The target is RNA pyrophosphohydrolase.

Target sequence: MIDTDGYRPNVGIIICNKLGQVLWAKRYGQHSWQFPQGGIKSGETPEQAMYRELYEEVGLKADHVKILASTRYWLRYKLPKRLIRWDSPEPICIGQKQRWFLLQLIADDEQITFDACGHPEFDDWRWVTYWYPVRQVVQFKCEVYRKALKEFSTPTFALMKSNSEKKREKRYRRTPNYKKNT

Starting nanobody, numbered sequentially along the chain: QVQLQESGGGLVQAGESLRLSCAASGGTISKYNTGWFRQAPGKEREFVASIDPEDGSTYAMDFVKGRFTISRDNSKNTLYLQMNSLKPEDTAVYYCAALDIFSDKFGPESIEYWGQGTQVTVSS

Computed backbone of the complex, before any changes:
């Protein structure tokens, strides 16, 4: 539902690993890549919408992830003016407002699937460096991505420090098939 | 509301070409994520190709790569699919589709507007 200021409510999902990399997903049938995101349905909280979209888009259930942070306030982006449908009934939709969630993936990468609901939203994924998405996302979403990643940098850095400390403690007993930390 | 009408389907022999058209009314097609889907008998509707409303970049699935080209003519409010080197496997009903620019999901359940479909039949 479009609010009185012309924004649709939405959630964004940033999934990170212990290396501070973030999951970057390719839109089904398109060249463009993005973070998972989706609309908040009537009667849903932002967290409920986040878990529903997490499962629908990347096949992950609540016990596959750990919430590290979420944004307290809406982050808004506007469409370019040429894409706004000014001839629509009021209120005119001019953009989206998003609540963002930072999740740590705590299951194996093999749990990521796009066919959980039979109609995939993505068709590929990869780990990318933390700031890479700001440079790659479509221009009108860039500032929202930058703000979310800036807010989430502290908890992500803390996760990376903890992981580095565990690796130093275990370096004397390295195994050849050590579980991949991606 | 946007209404989509496909045309240009028909019966052709393998190796021939067809050009599908999708005329839009009741809205401006360049303000939507748009593309083509197809549905073979007894199969689910599958994505074929899309064109981005922001920068006009195009994408086609690997099974049609190099053979099908999507394009848009904003002055005619029309989406096209140029289908070259047709194979019997390309036999299907072809649908044009539009969804809200905010949707990042170009899957069948996320489509806001469907066309009626046009039959393409490729004989061996």
């Amino acid at each position: 539902m479009i609010d009185t200021d012309g924004y649709r409510p939405n959630v964004g999902i940033i999934i990170c690993n212990k290396l501070g990399q973030v999951l970057w997903a390719k839109r089904y049938g398109q060249h463009s890549w993005q973070f998972p995101q989706g609309g908040i349905k009537s009667g849903e909280t932002p967290e409920q919408a986040m878990y529903r979209e997490l499962y629908e888009e990347v096949g992950l259930k609540a016990d596959h992830v750990k919430i590290l942070a979420s944004t307290r306030y809406w982050l808004r982006y506007k469409l370019p003016k040429r894409l706004i449908r000014w001839d629509s009934p009021e209120p005119i939709c001019i953009g989206q407002k998003q609540r963002w969630f930072l999740l740590q993936l705590i299951a194996d990468d093999e749990q990521i699937t796009f066919d959980a609901c039979g109609h995939p939203e993505f068709d590929d994924w990869r780990w990318v460096t933390y700031w890479y998405p700001v440079r790659q996302v479509v221009q009108f979403k860039c500032e929202v991505y930058r703000k979310a990643l800036k807010e989430f940098s502290t908890p992500t850095f803390a996760l990376m420090k903890s992981n580095s400390e565990k690796k130093r403690e275990k370096r004397y007993r390295r195994t050849p098939n050590y579980k991949k930390n991606t | 509301q946007v209404q989509l009408q496909e045309s240009g389907g028909g019966l052709v022999q393998a190796g021939e070409s067809l050009r599908l058209s999708c005329a839009a009314s009741g809205g401006t097609i360049s303000k939507y994520n748009t593309g083509w889907f197809r549905q073979a008998p007894g199969k689910e509707r599958e994505f074929v190709a899309s064109i981005d409303p922001e920068d006009g970049s195009t994408y086609a699935m690997d099974f049609v790569k190099g053979r099908f080209t999507i394009s848009r003519d904003n002055s005619k409010n029309t989406l096209y699919l140029q289908m070259n080197s047709l194979k019997p496997e390309d036999t299907a009903v072809y649908y044009c589709a539009a969804l809200d620019i905010f949707s990042d999901k170009f899957g069948p359940e996320s489509i806001e507007y469907w066309g009626q479909g046009t039959q393409v039949t490729v004989s061996s």

All structures and binding effects described here are computed, and only experiments could confirm them.

## Round 1: P53S

What happens when P53S exchanges a rigid proline in the nanobody's CDR2 for serine?

Result: The replacement is predicted to weaken binding. Neither version has a reliably placed interface, so contacts cannot explain the difference. The starting sequence remains the working design.

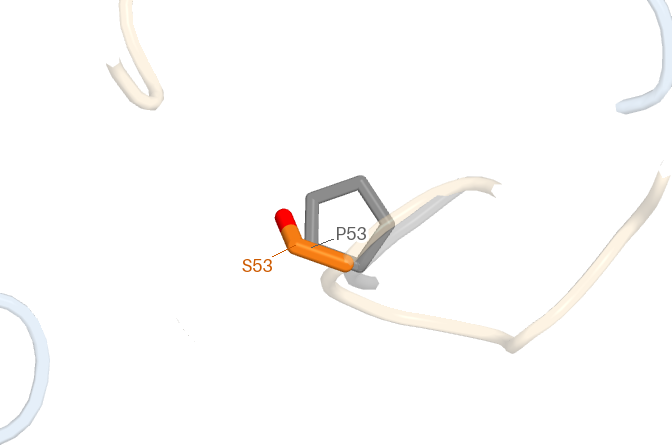
P53S, with the old binder laid onto the new pose, the old side chain gray and the new one orange; target residues, blue in these close-ups, are too distant to be drawn. The close-ups each come from a single predicted structure, whose polar contacts are dashed; the description keeps to bonds found in a majority of the models.

## Round 2: Y59Q

How does Y59Q, a flexible amide in place of an aromatic ring in CDR2, compare?

Result: It is inferior by the score. The binding arrangement is uncertain both before and after, leaving no specific contact to blame. Y59 stays.

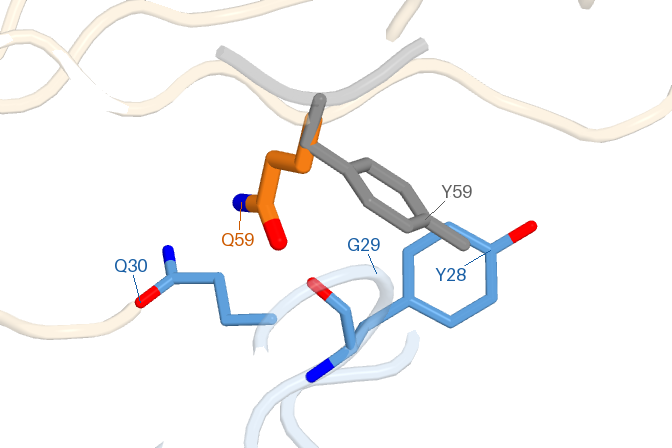
Y59Q near target Y28, G29 and Q30, with the old binder laid onto the new pose.

## Round 3: D100N

What follows when D100N removes a negative charge from CDR3 while keeping nearly the same shape?

Result: Predicted binding weakens. The charge may be useful, but without a dependable pose for either version, its role is unclear. D100 is retained.

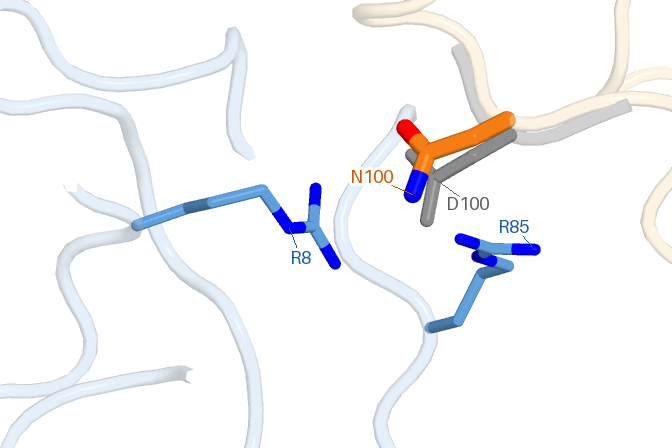
D100N with target R8 and R85.

## Round 4: K105R

Does it matter whether lysine or arginine supplies a positive charge in CDR3, as K105R asks?

Result: The score is essentially unchanged. Both side chains are long and basic, and neither version settles convincingly on the target. The working design keeps K105.

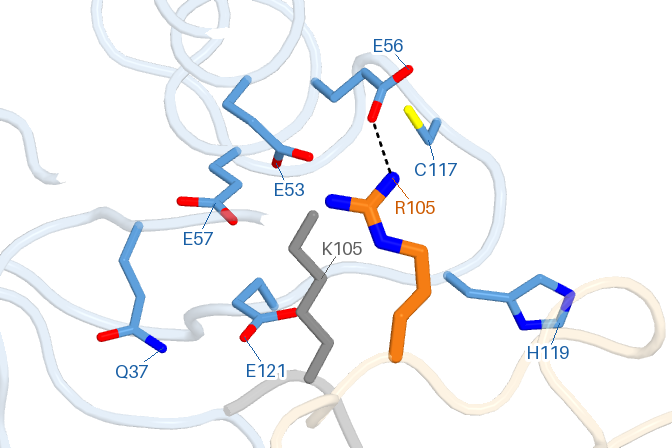
K105R with target residues including E56, E57 and E121.

## Round 5: F102L

What does F102L do by exchanging a flat ring in CDR3 for a smaller, branched hydrocarbon?

Result: It is predicted to strengthen binding. A credible pose emerges, with L102 nestled against target Y77, L79, G95 and Q96. Leucine plausibly suits the nonpolar surfaces of Y77 and L79, although the uncertain earlier pose prevents a direct comparison of contacts. F102L enters the working design.

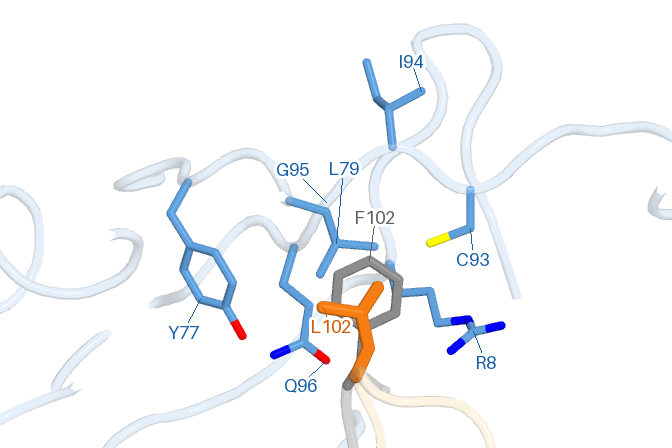
F102L with target residues including Y77, L79, G95 and Q96.

## Round 6: Y32F

What is the effect of Y32F, which removes a hydroxyl from a ring in CDR1?

Result: The variant is superior by the score. Y32 both rests against target R85 and hydrogen-bonds to it, whereas F32 keeps only the packing. Binder D104 also loses a hydrogen bond to target Q37 and a salt bridge to target K141. These losses do not explain the gain, but they suggest that the hydroxyl is dispensable beside this arginine. Y32F is carried forward.

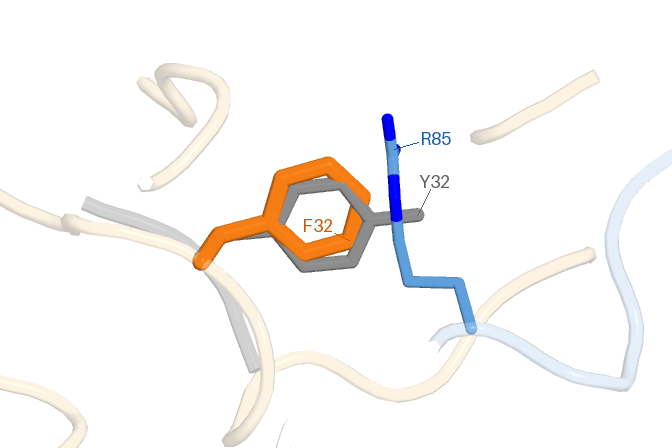
Y32F beside target R85.

## Round 7: E109K

How does the design respond when E109K reverses a charge in CDR3?

Result: Predicted binding stays about the same. Either side chain lies against target H119, which suggests that this contact depends little on charge. A new salt bridge between binder K105 and target E57 brings no clear net benefit. E109 remains.

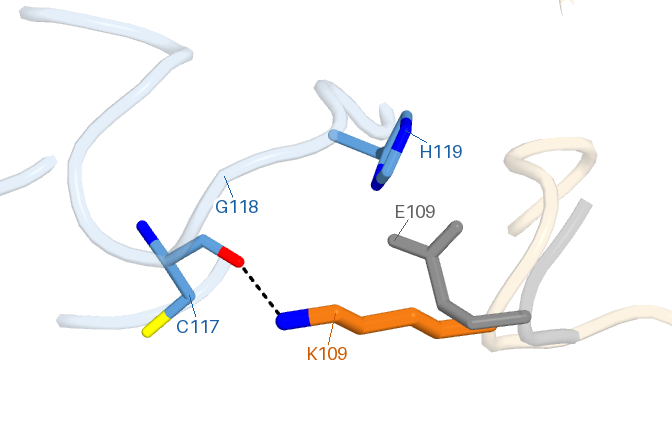
E109K with target C117, G118 and H119.

## Round 8: F106W

What comes of enlarging an aromatic side chain in CDR3 through F106W?

Result: Binding is predicted to strengthen. F106 only grazes target Y28, Q30, H119 and E121, while W106 makes substantial contact with Y28. The broader ring system probably reaches this tyrosine more effectively. Binder D104 also gains a salt bridge to target R27 and recovers its hydrogen bond to Q37, so the benefit may extend along the loop. The working design takes on F106W.

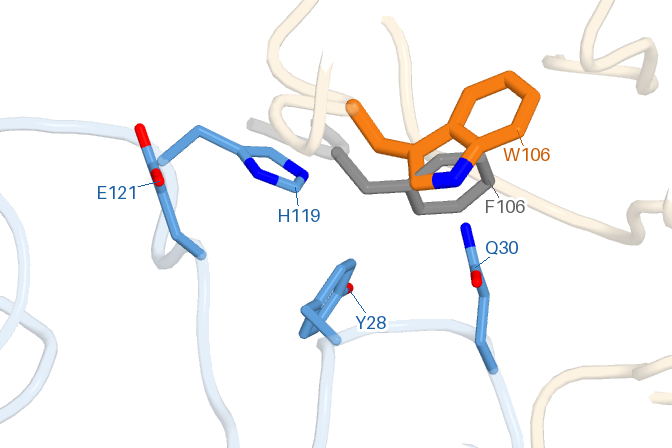
F106W with target Y28, Q30, H119 and E121.

## Round 9: K31H

How does K31H, a compact polar ring in place of a CDR1 lysine, fare?

Result: The two versions score about equally. Both lie along target L83, I84 and R85 and hydrogen-bond to the backbone of I84. The histidine adds a hydrogen bond to the backbone of target R82, but binder D100 loses a salt bridge to R85. These changes may offset each other, and K31 is kept.

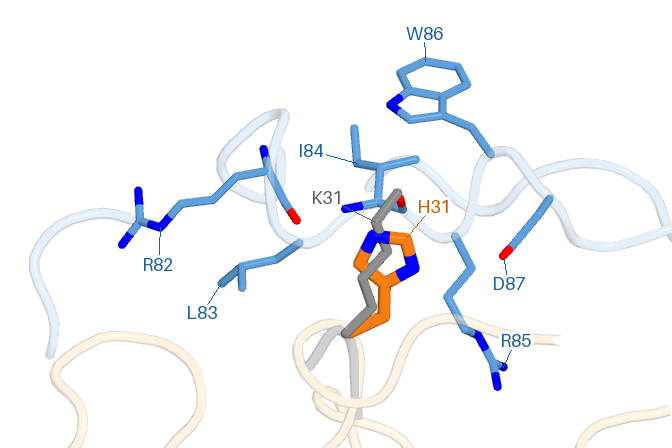
K31H beside the target stretch from R82 to D87.

## Round 10: Y59A

What happens when Y59A trims a CDR2 side chain to a methyl group?

Result: The replacement is predicted to weaken binding. Y59 covers target G29, Q30 and H31, and alanine no longer reaches H31. Binder F47 and S50 lose their contacts with target G29, and binder K31 stops packing against target I84.

Binder K105 gains a salt bridge to target E57, and the W106 backbone gains a hydrogen bond to target E121, but these evidently fall short of compensating. The tyrosine seems to help seat neighboring residues against the target loop, and it stays.

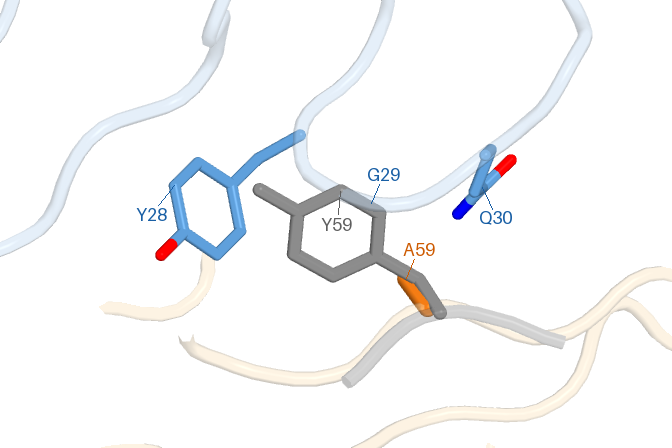
Y59A near target Y28, G29 and Q30, with the old binder laid onto the new pose.

## Round 11: P53L

What does P53L do by putting a larger, more flexible hydrophobic residue into CDR2?

Result: It is far inferior by the score. P53 just brushes target R82 and L83, whereas leucine presses against L83. However, the backbone of binder E54 loses its hydrogen bond to target R82, binder K31 loses packing with target I84, and binder D104 loses its hydrogen bond to target Q37.

Since serine also scores below proline here, the proline's value may lie in holding the loop's shape. P53 is retained.

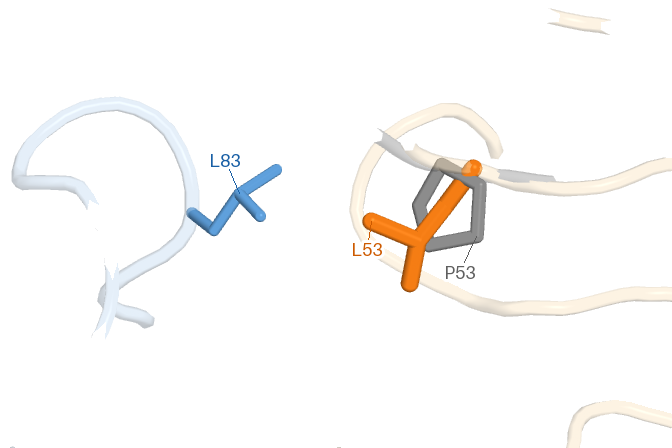
P53L beside target L83.

## Round 12: L102F

With F32 and W106 now present, how does restoring the CDR3 phenylalanine through L102F compare?

Result: Predicted binding weakens. L102 touches target Y77, L79 and Q96, and phenylalanine extends that contact to C93 and G95. Touching more of the target therefore need not mean a better fit. Together with round 5, this suggests that the site prefers leucine's size or shape. L102 stays.

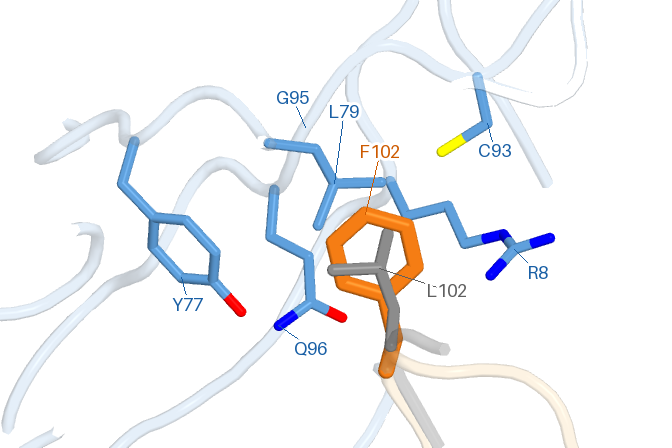
L102F with target residues including Y77, L79, C93, G95 and Q96.

## Round 13: Y113F

What follows when Y113F removes a hydroxyl at the end of CDR3?

Result: The variant is inferior by the score. Both rings make only glancing contact with target R85, and binder Y59 gains a hydrogen bond to target D123. The contacts do not account for the decline, and the working design keeps Y113.

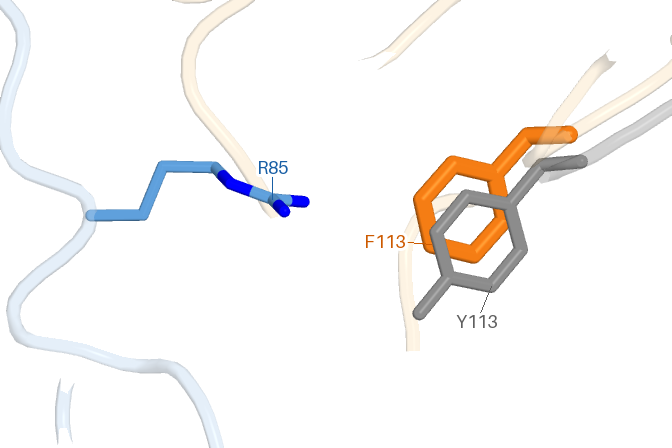
Y113F near target R85.

## Round 14: E54Y

How does E54Y, an aromatic ring in place of an acidic group in CDR2, affect the design?

Result: It is predicted to strengthen binding. E54 forms a salt bridge with target R82 and touches L83 and F140. Tyrosine gives up the salt bridge but keeps the backbone hydrogen bond to R82 and spreads across P80, L83, V138 and F140.

Covering this hydrophobic patch probably outweighs both the lost charge pair and the loss of packing between binder K31 and target I84. E54Y joins the working design.

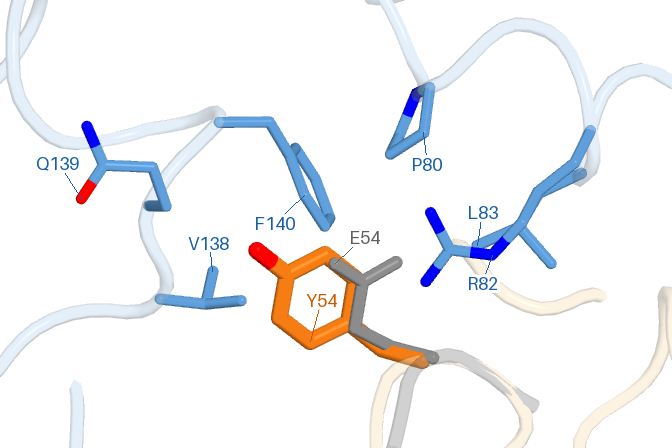
E54Y with target residues including P80, R82, L83, V138 and F140.

## Round 15: G107S

What happens when G107S adds a small polar side chain to CDR3?

Result: The score hardly moves. Glycine skims target H119 and serine makes fuller contact, but that appears to be worth little. G107 remains.

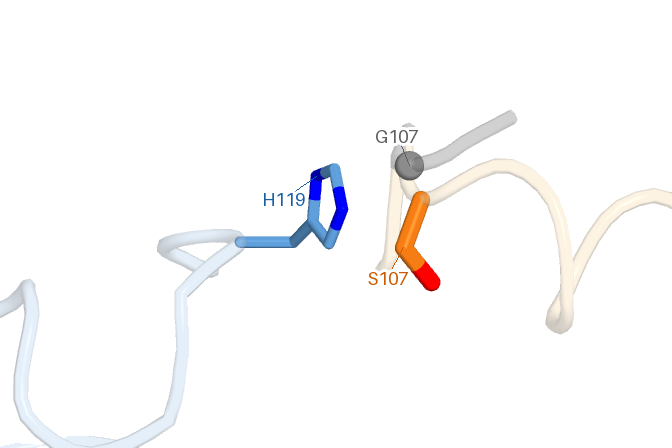
G107S beside target H119.

## Round 16: I101V

What is the effect of shortening a CDR3 side chain by one carbon with I101V?

Result: Predicted binding is roughly unchanged. Isoleucine reaches target L79 and L83, while valine retains only L79. Binder D104 also no longer sits close to the similarly charged target E121, which may offset the lost packing. I101 is kept.

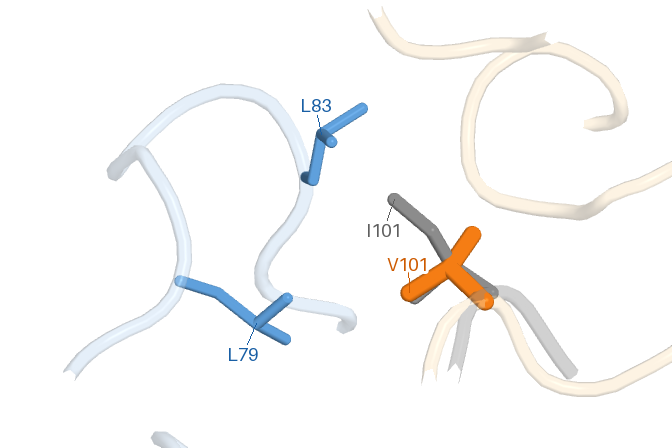
I101V with target L79 and L83.

## Round 17: F32I

How does F32I, a branched hydrocarbon in place of a CDR1 ring, compare?

Result: It is predicted to weaken binding greatly. Isoleucine still touches target R85, but binder E112 loses its salt bridge to that arginine, and binder W106 loses its packing against target Y28. A flat ring may position R85 and support the surrounding interface in a way that isoleucine cannot. F32 stays.

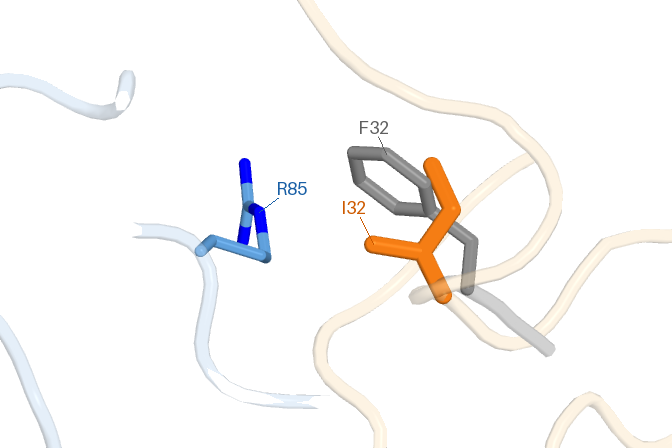
F32I beside target R85.

## Round 18: Y59L

What does Y59L do by placing a sizable but nonaromatic side chain in CDR2?

Result: The variant is far inferior by the score. Contact shifts from target G29, Q30 and H31 to Y28 and G29, while binder F47 and W106 both lose their packing against Y28. New salt bridges, from binder D52 to target R27 and from binder K105 to target E57, do not rescue it.

Leucine may disturb the aromatic contacts around Y28. With glutamine and alanine also scoring lower, this position appears to need tyrosine's particular shape or chemistry. Y59 is retained.

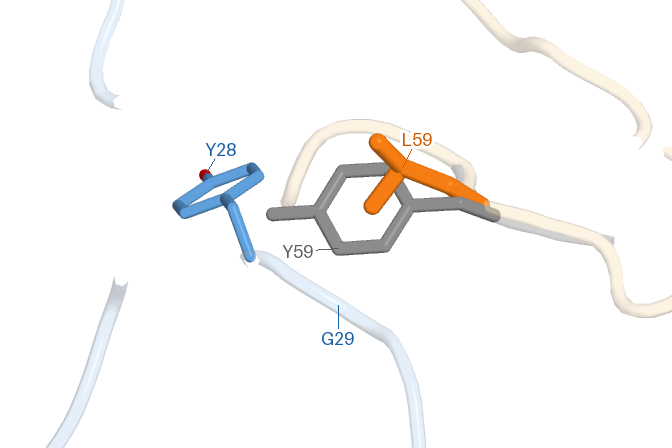
Y59L near target Y28 and G29, with the old binder laid onto the new pose.

## The final design

The best design overall carries Y32F/E54Y/F102L/F106W. It is far superior to the start by the score, and its interface is predicted with confidence.

Final sequence: QVQLQESGGGLVQAGESLRLSCAASGGTISKFNTGWFRQAPGKEREFVASIDPYDGSTYAMDFVKGRFTISRDNSKNTLYLQMNSLKPEDTAVYYCAALDILSDKWGPESIEYWGQGTQVTVSS

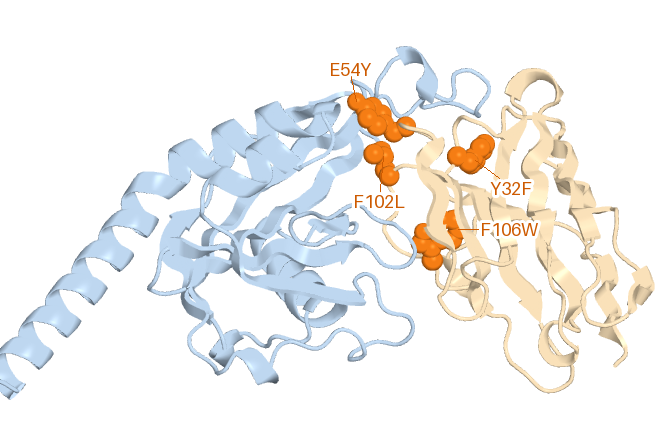
The final complex, with the target pale blue, the binder pale orange and the side chains that differ from the start as orange spheres.

## What this target wants

The predictions favor well-fitted nonpolar side chains at two neighboring target patches. Around target Y77, L79 and Q96, they prefer leucine to phenylalanine at binder position 102, with isoleucine or valine alongside at 101. Across target P80, L83, V138 and F140, they prefer tyrosine to glutamate at binder position 54, next to a preserved P53.

Aromatic rings are favored along two target loops. Binder W106 and framework F47 meet target Y28, while binder Y59 covers target G29 to H31. Binder F32 rests against target R85, and binder K31 hydrogen-bonds to the nearby I84 backbone.

Charged CDR3 residues complete the modelled interface. The binder's acidic D100, D104 and E112 pair with target R8, R27 and R85, respectively, and its basic K105 pairs with target E56 and E121. Of these, only positions 100 and 105 are tested, both before the pose is reliable: asparagine scores below aspartate, and arginine about matches lysine.

The predictions argue against losing the ring at binder position 32 or 59, replacing P53, neutralizing D100 or removing the hydroxyl of Y113. The replacements tried at binder positions 31, 107 and 109 make little difference. Above all, the predictions favor a side chain that fits while preserving the surrounding interface over one that merely adds a contact or a salt bridge.